# A minibinder against a DsbA family protein

The starting design was a 68-residue minibinder modelled against a DsbA family protein. All structures here were computed rather than measured, so every effect on binding is a prediction.

Target sequence: MSDSSPARPAAPTAVLDVWCELQCPDCRGALDDLRALRERYGDRLELRLRHFPLEKHKHAFAAAQAAEEAAEQGQGWPYVEAVLGRVEELDRRGERFLVEVAGELGLDAEEFDTALVDGRHILIVDADQAEGKAIGVTGTPTYVIGGERLDGGKSQEGLRERIEEIADRLLAG

Starting binder sequence: VEELERQIEARLEEIAAYPFAVEVARRTMRETASLGEAEQARQLRTLLVQLDFFRPMQQTPWRRGNNQ

Computed backbone of the complex, before any changes:
Amino acid sequence: MSDSSPARPAAPTAVLDVWCELQCPDCRGALDDLRALRERYGDRLELRLRHFPLEKHKHAFAAAQAAEEAAEQGQGWPYVEAVLGRVEELDRRGERFLVEVAGELGLDAEEFDTALVDGRHILIVDADQAEGKAIGVTGTPTYVIGGERLDGGKSQEGLRERIEEIADRLLAG
Amino acid sequence: VEELERQIEARLEEIAAYPFAVEVARRTMRETASLGEAEQARQLRTLLVQLDFFRPMQQTPWRRGNNQ
Repeated sequence: MSDSSPARPAAPTAVLDVWCELQCPDCRGALDDLRALRERYGDRLELRLRHFPLEKHKHAFAAAQAAEEAAEQGQGWPYVEAVLGRVEELDRRGERFLVEVAGELGLDAEEFDTALVDGRHILIVDADQAEGKAIGVTGTPTYVIGGERLDGGKSQEGLRERIEEIADRLLAG
Repeated sequence: VEELERQIEARLEEIAAYPFAVEVARRTMRETASLGEAEQARQLRTLLVQLDFFRPMQQTPWRRGNNQ
């Protein structure tokens, strides 16, 4: 691949991008698949969260910014799991719920509150959304691995197996 | 406004490898050009904050937290 790989210490050998948004109930199902994939592949499969807030979901953009701040503080995936696991509370309570979850995880409350209002993570979220649109993402969750895009929003049947097939091929060399 | 735009352009050069981020940032700059000077400056300062927090995909916290 690259002849001068820049400081890739123990990087995984395959990457799975998951285009996701935190007010989407179908993305809750993605968490089960991601946990199984992490158990199976460990560090050999890098899981990357890609933001795709759907316009119909009032709190999805704020939740994406909240998740980026949680990631800055080292708790990105735990935050995503907590919010998606209680997505009905996000629907009902909005930003109050986002702040409550941050507190439950012990995040720096002042920094977290500031991140929700100063717009610091907006570019990250918008860039992910723009890239998702460019590669044909129209709903969430959507997976990309080995150049193949897999739509997980309407049917989960066989999806993890397909991801595993691709990952096994990439990791075999 | 001119100084803010110069600072933004410098940051865009630093992230040229991430074309979707550059495209979004440039679109934001274009959309502010029709605003009053004070509001344009406010939005450009906000964009600089966003650029300060943008991280290359290979260095994002998600990669480290993902494999904890």

The binder's second and third helices lay against the target helix running from His121 to Ala134. Binder Phe20 covered its far end, while Val24, Gln50, Leu51 and Phe54 gathered around target Leu123. Binder Val49 and Phe53 leaned on target Arg120, in the preceding loop. From the binder's tail, Trp62 reached a separate patch around target Trp77.

## Trial 1: Q50F and W62Y

Q50F replaced a third-helix glutamine lying against target Arg120, Ile122 and Leu123. W62Y replaced the tail tryptophan, which touched target Leu49, His51, Ala67, Glu68, Ala71, Gly76, Trp77 and Val80. The modelled interaction got much weaker, and the binder could not be placed reliably. Tyrosine may have filled that largely nonpolar patch poorly, or phenylalanine may have crowded the target helix.

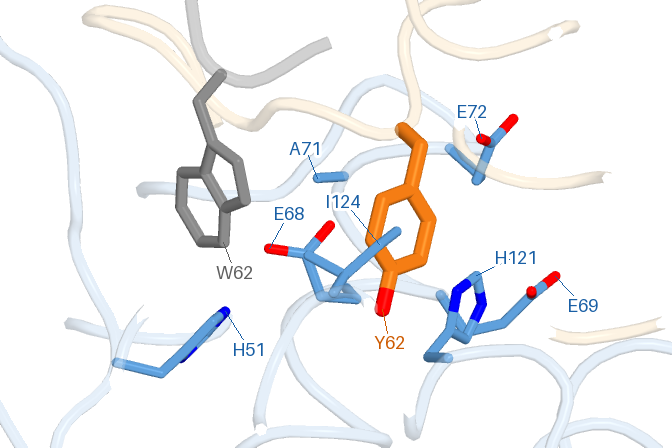
W62Y overlaid on the earlier pose near target His51, Glu68 and Ala71, with the old side chain gray, the new one orange and target residues blue. Only one of the repeated predictions is pictured each time, with dashes for its possible hydrogen bonds; the discussion ignores those that don't recur across predictions.

## Trial 2: L51P and R63K

Binder Leu51, in the third helix, rested on target Leu123, and Arg63, in the tail, on target Arg48. With proline and lysine in their places, predicted binding fell sharply and no dependable pose emerged. Proline lacks the backbone hydrogen that a helix needs, making it the likelier culprit, although lysine was never tried alone.

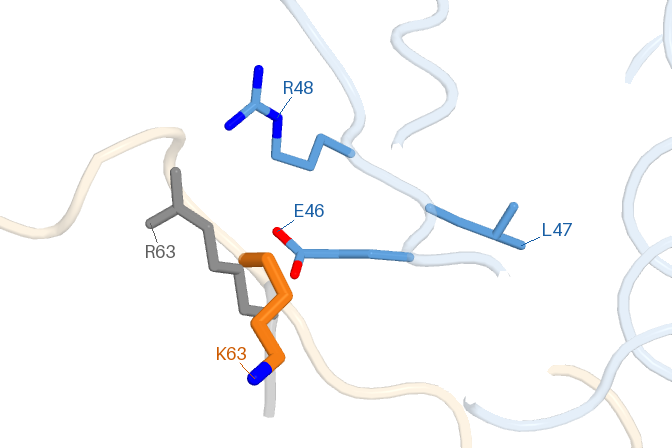
R63K beside target Glu46, Leu47 and Arg48.

## Trial 3: A25M and G65A

These swaps enlarged second-helix Ala25, which grazed target Leu123, and tail Gly65, which grazed target Trp77. The modelled interaction was essentially unchanged. Binder Met25 and Ala21 both settled against target Leu123, while Ala65 made no lasting contact. Extra packing on an already well-covered leucine may have had little to offer.

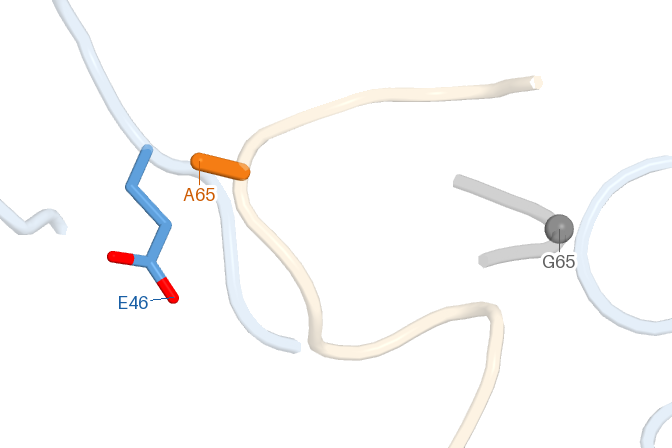
G65A near target Glu46, with the old binder overlaid on the new pose.

## Trial 4: Q50F and M57R

Binder Gln50, against target Arg120, Ile122 and Leu123, again became phenylalanine. Third-helix Met57, which had no regular target contact, became arginine. The result was a much weaker modelled interaction, with no trustworthy placement. Both variants carrying Q50F lost their pose, suggesting that a rigid ring fits badly here, though each carried another swap too.

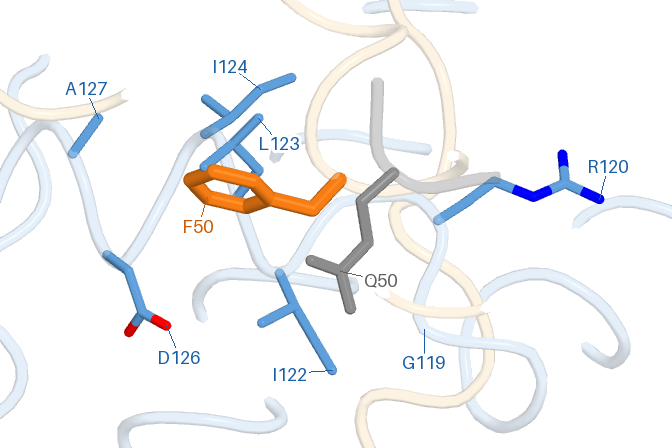
Q50F overlaid on the earlier pose near target Arg120, Ile122 and Leu123.

## Trial 5: V49A and R63L

V49A trimmed a third-helix valine touching target Arg120, and R63L removed the charge from the tail residue lying on target Arg48. The modelled interaction weakened. The binder shifted, Ala49 lost hold of the target, and Leu63 lay against target Glu46 and Arg48. Alanine was probably too short to reach Arg120, and leucine may have been a poor partner for two charged residues.

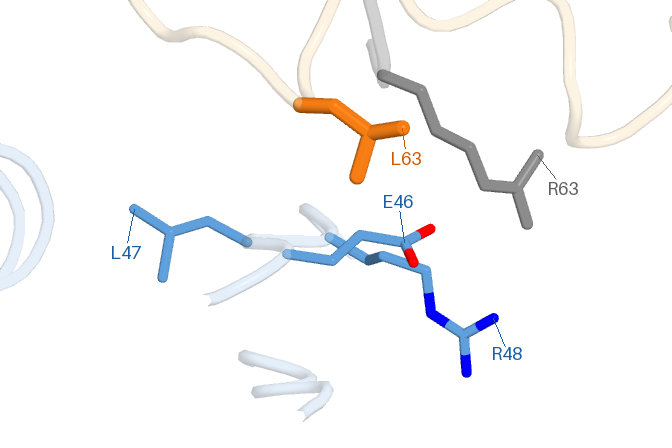
R63L beside target Glu46, Leu47 and Arg48.

## Trial 6: V24E and T46R

Second-helix Val24, which sat on target Leu123 and Asp126, became glutamate. Thr46, a third-helix residue just brushing target Asp118, became arginine. Predicted binding dropped steeply, leaving the pose uncertain. Glutamate would put a negative charge beside both an aspartate and a leucine, a plausible penalty, though arginine's share is unknown.

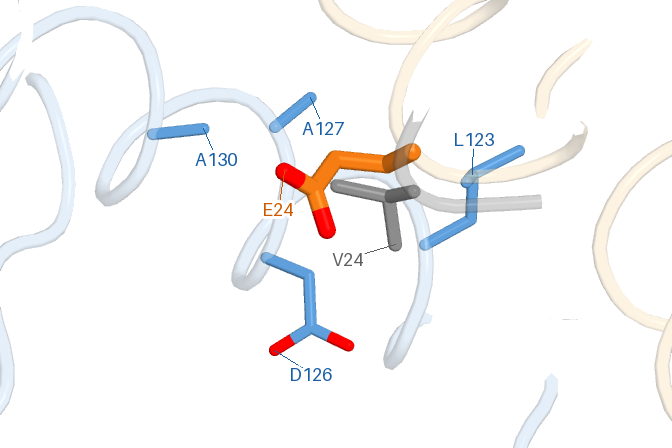
V24E near target Leu123, Asp126, Ala127 and Ala130.

## Trial 7: V24R and F53R

Arginine replaced both binder Val24, on target Leu123 and Asp126, and third-helix Phe53, on target Arg120. The modelled interaction became far weaker. Yet Arg24 kept the valine's contacts and formed a salt bridge with target Asp126, while Arg53 bridged to target Glu72 and Glu111. Arg53 also brought its positive charge close to target Arg120. That repulsion, with the cost of drawing charges out of water, may have outweighed the new bridges.

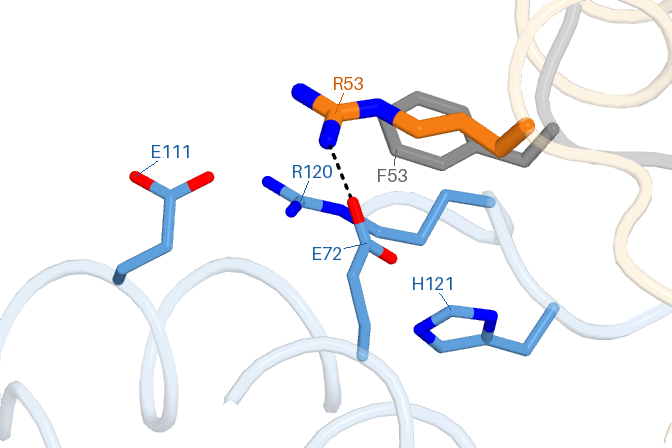
F53R among target Glu72, Glu111, Arg120 and His121.

## Trial 8: A21G and N66I

Second-helix Ala21 lightly touched target Leu123 and Ala127, and tail Asn66 rested on target Trp77. Swapping in glycine and isoleucine left the modelled interaction about where it was. Gly21 kept the light contacts, Ile66 spread across target Arg35, Leu47 and Trp77, and binder Phe54 reached target Ala127. The added packing may have counted for little, or been offset by glycine loosening the helix. The starting design remained the best design so far.

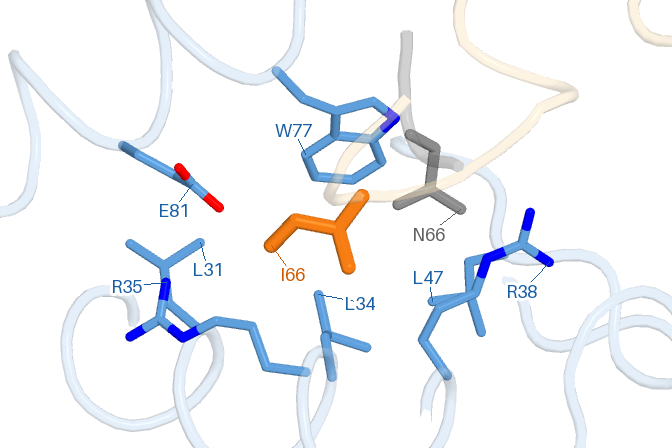
N66I near target Arg35, Leu47 and Trp77, with the old binder overlaid on the new pose.

## Trial 9: F20R and W62M

Two aromatic binder residues were replaced: Phe20, over target Ala130, Glu131 and Ala134, and Trp62, in the patch around target Ala71 and Trp77. Much weaker predicted binding followed, without a credible pose. Arginine probably suits two alanines poorly, and methionine cannot match tryptophan's broad, flat surface. Either could account for the loss.

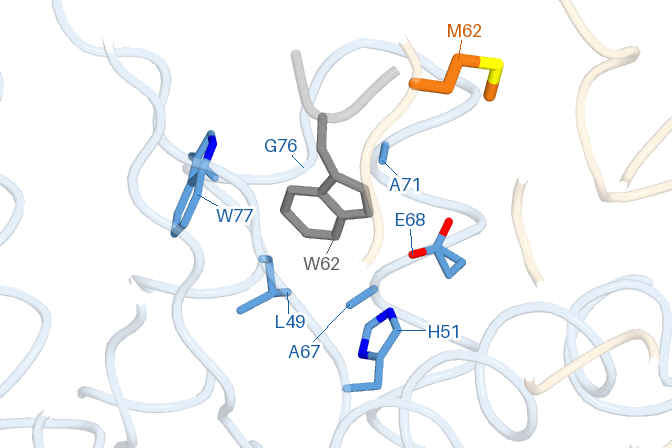
W62M overlaid on the earlier pose near target Leu49, Ala71 and Trp77.

## Trial 10: T32V and N66R

T32V changed a second-helix threonine with no regular target contact, and N66R changed the tail asparagine lying on target Trp77. The modelled interaction got much stronger, and this became the best design so far.

Neither new side chain held a steady contact, so direct interactions do not explain the gain. The binder shifted: Pro56 met target Ile124, and Met57 touched target Leu49 and made a backbone hydrogen bond to target Glu68. Binder Trp62 gave up target Leu49, Ala71 and Gly76. One or both swaps may have acted indirectly, by changing how the binder sat.

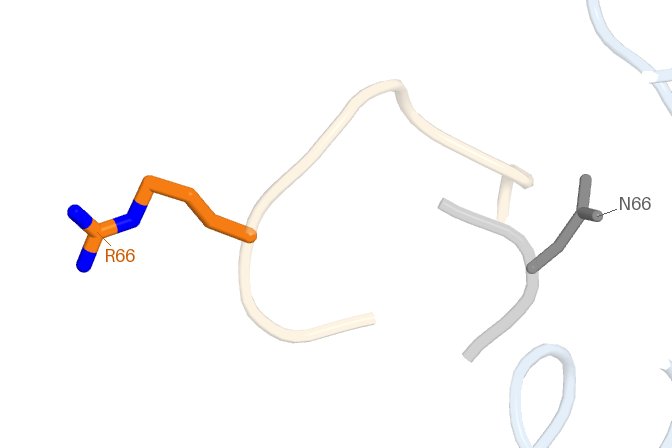
N66R with the old binder overlaid on the new pose and no target residue near enough to draw.

## Trial 11: F20A and R55P

On the design carrying T32V and N66R, F20A removed the ring covering target Ala130, Glu131 and Ala134. R55P replaced a third-helix arginine that formed a salt bridge with target Glu72. The modelled interaction came out weaker. Ala20 reached only target Glu131, Pro55 held no contact, and binder Met57 lost its hydrogen bond as the pose moved. New contacts elsewhere, including binder Trp62 on target Leu31, apparently could not offset these losses.

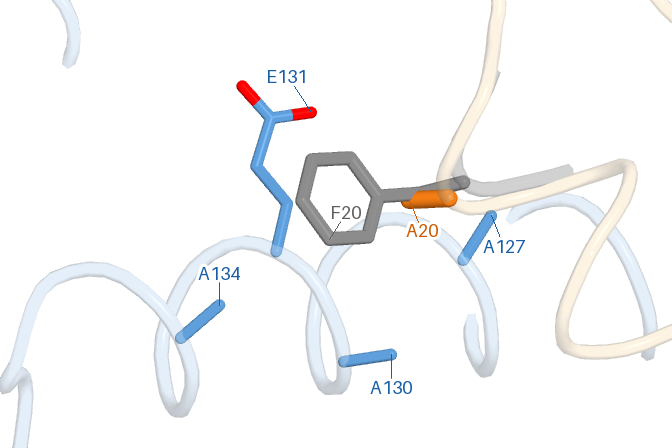
F20A beside target Ala127, Ala130, Glu131 and Ala134.

## Trial 12: F53S and T60I

Binder Phe53, now against target Arg120 and His121, became serine. Thr60, a tail residue with a backbone hydrogen bond to target Trp77, became isoleucine. This pair greatly weakened the modelled interaction. Ser53 kept only target Arg120, Ile60 made no steady contact, and the shifted binder lost others, including Gln50 on target Arg120. A small polar side chain probably could not replace the ring's packing.

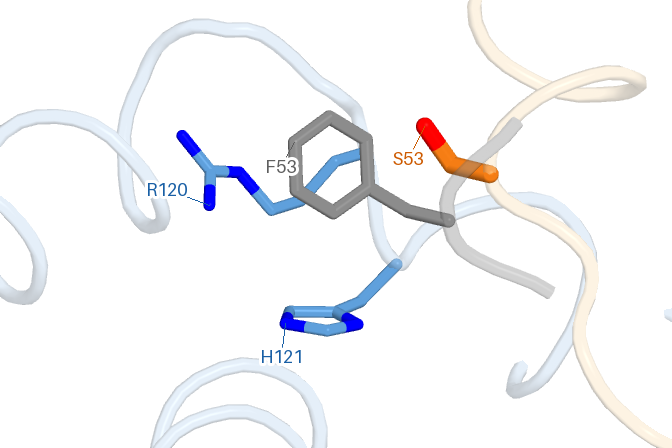
F53S beside target Arg120 and His121.

## Trial 13: F20A and T60I

This trial combined removal of the binder's ring over target Ala130, Glu131 and Ala134 with replacement of the threonine bonded to target Trp77. Predicted binding was far weaker. Ala20 retained only target Glu131, and Ile60 had no steady partner. The pose moved, and binder Pro56 and Met57 lost the contacts gained in trial 10. Uncovering the two target alanines was a likely cost, though T60I may have contributed.

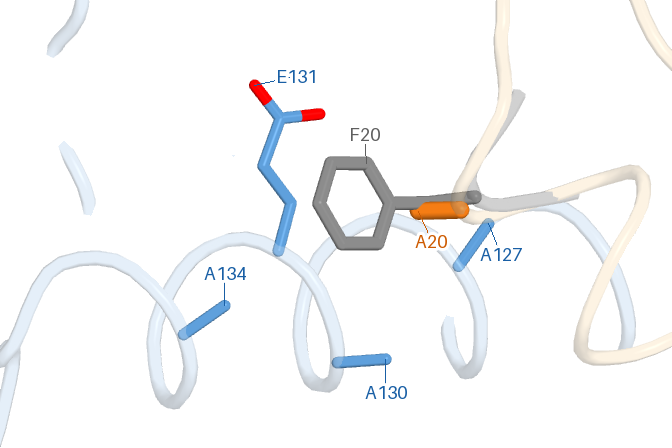
F20A near target Ala130, Glu131 and Ala134.

## Trial 14: F20A and F53S

Both phenylalanines were shortened together: binder Phe20, on target Ala130, Glu131 and Ala134, and Phe53, on target Arg120 and His121. The modelled interaction again weakened greatly. Each replacement kept a single partner, target Glu131 and Arg120 respectively, and binder Met57 moved onto target Arg48 and Arg50 as the pose changed. The rings probably steadied opposite ends of the target helix.

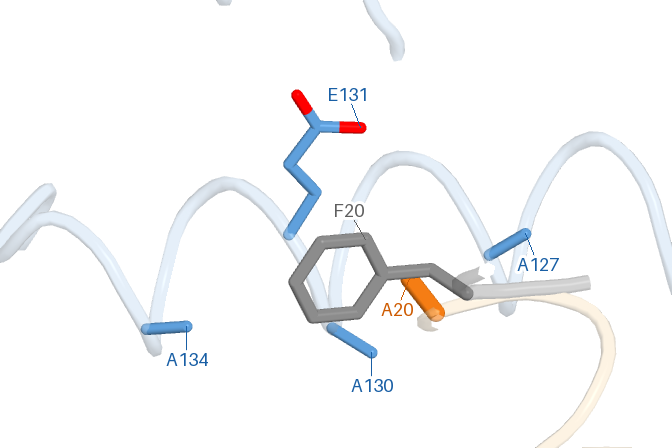
F20A with target Ala127, Ala130, Glu131 and Ala134.

## Trial 15: P56K and T60I

Lysine replaced third-helix Pro56, which touched target Ile124, and isoleucine replaced binder Thr60, bonded through its backbone to target Trp77. The modelled interaction grew stronger, and both swaps were carried forward in the best design so far.

In a shifted pose, Lys56 formed a salt bridge with target Glu72, while binder Arg55 lost its own. Ile60 only skimmed target Ala71 and Glu72. Binder Ala21, Phe53 and Met57 gained packing on target Leu123, Glu72 and Glu68, respectively. Lysine may have supplied a better-placed charge and a more regular helix. T60I had also appeared in two variants with much weaker predicted binding, so its own effect remained unclear.

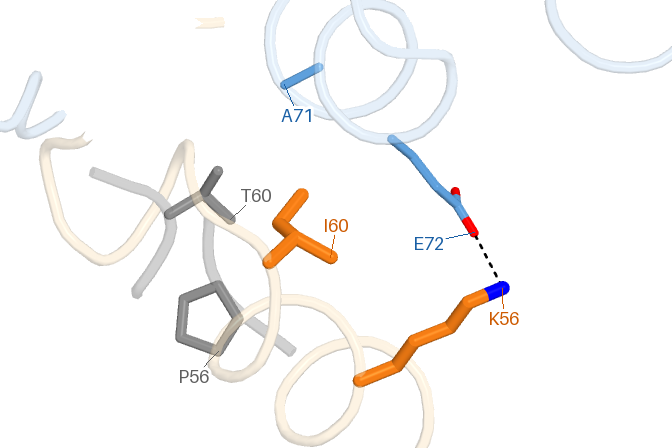
P56K and T60I near target Ala71 and Glu72, with the old binder overlaid on the new pose.

## Trial 16: F54Y and K56A

F54Y added a hydroxyl to the third-helix ring on target Leu123 and Ile124, and K56A removed the lysine paired with target Glu72. The modelled interaction suffered a large loss of strength. Tyr54 kept both contacts, but Ala56 had none. Binder Ala21 also left target Leu123, and Gly65 lost a backbone hydrogen bond with target Leu47. The missing salt bridge probably mattered, though a hydroxyl on a nonpolar surface could also have been costly.

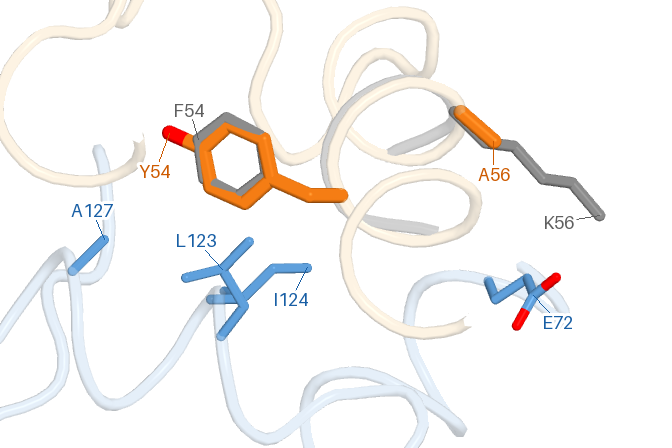
F54Y and K56A near target Glu72, Leu123, Ile124 and Ala127.

## Trial 17: A21Y and F53W

Larger rings replaced binder Ala21, on target Leu123, and Phe53, on target Glu72 and Arg120. The modelled interaction got weaker. Tyr21 lay on target Ile124 and Ala127 and hydrogen-bonded to Asp128, while Trp53 added target His121. However, binder Gln50 lost target Ile122, and Phe54 lost target Leu123. The extra bulk may have displaced better-fitting neighbours.

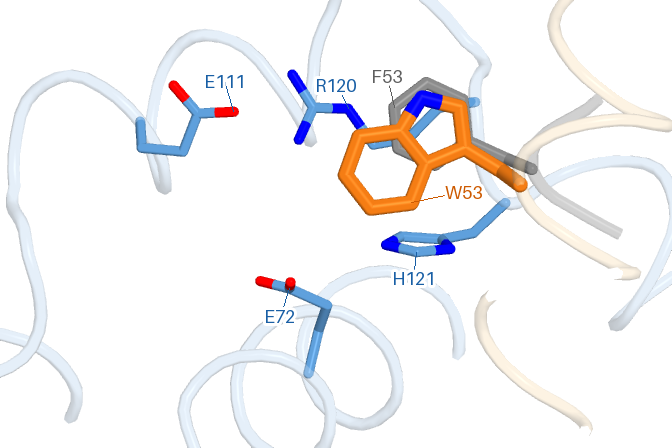
F53W among target Glu72, Glu111, Arg120 and His121.

## The final design

The best design overall came from trial 15 and carried T32V, P56K, T60I and N66R. Its modelled interaction was much stronger than the starting design's, and its interface was predicted with confidence.

Final binder sequence: VEELERQIEARLEEIAAYPFAVEVARRTMREVASLGEAEQARQLRTLLVQLDFFRKMQQIPWRRGRNQ

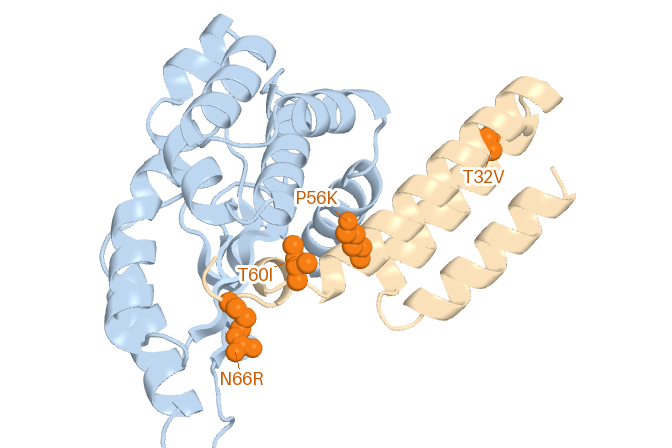
The final complex, with the target pale blue, the binder pale orange and side chains that differ from the start as orange spheres.

## What this target wants

Swaps always came in pairs, so preferences at single positions are inferences. The predictions favored nonpolar cover along the target helix: binder Phe20 over target Ala130 and Ala134, Ala21, Val24 and Leu51 around target Leu123, and Phe54 on target Leu123 and Ile124. Beside target Arg120, they favored binder Val49, Phe53 and Gln50, whose polar tip finally hydrogen-bonded to the backbone of target Gly119.

Near target Glu68 and Glu72, the models favored positive charge at binder position 56, with Met57 packed alongside. In the final tail, Trp62 was back against target Leu49, Ala71 and Gly76, also touching Trp77 and Val80 and hydrogen-bonding to Glu68. Binder Arg63 bridged to target Glu68 and Asp128 despite lying near target Arg50, and Gly65 bonded backbone to backbone with target Leu47.

The predictions argued against shrinking the binder's rings at 20, 53 and 62, placing charges at 24 or 53, adding bulk at 21, 50 or 53, and introducing proline at 51 or 55. They favored preserving the nonpolar fit over simply adding contacts or salt bridges.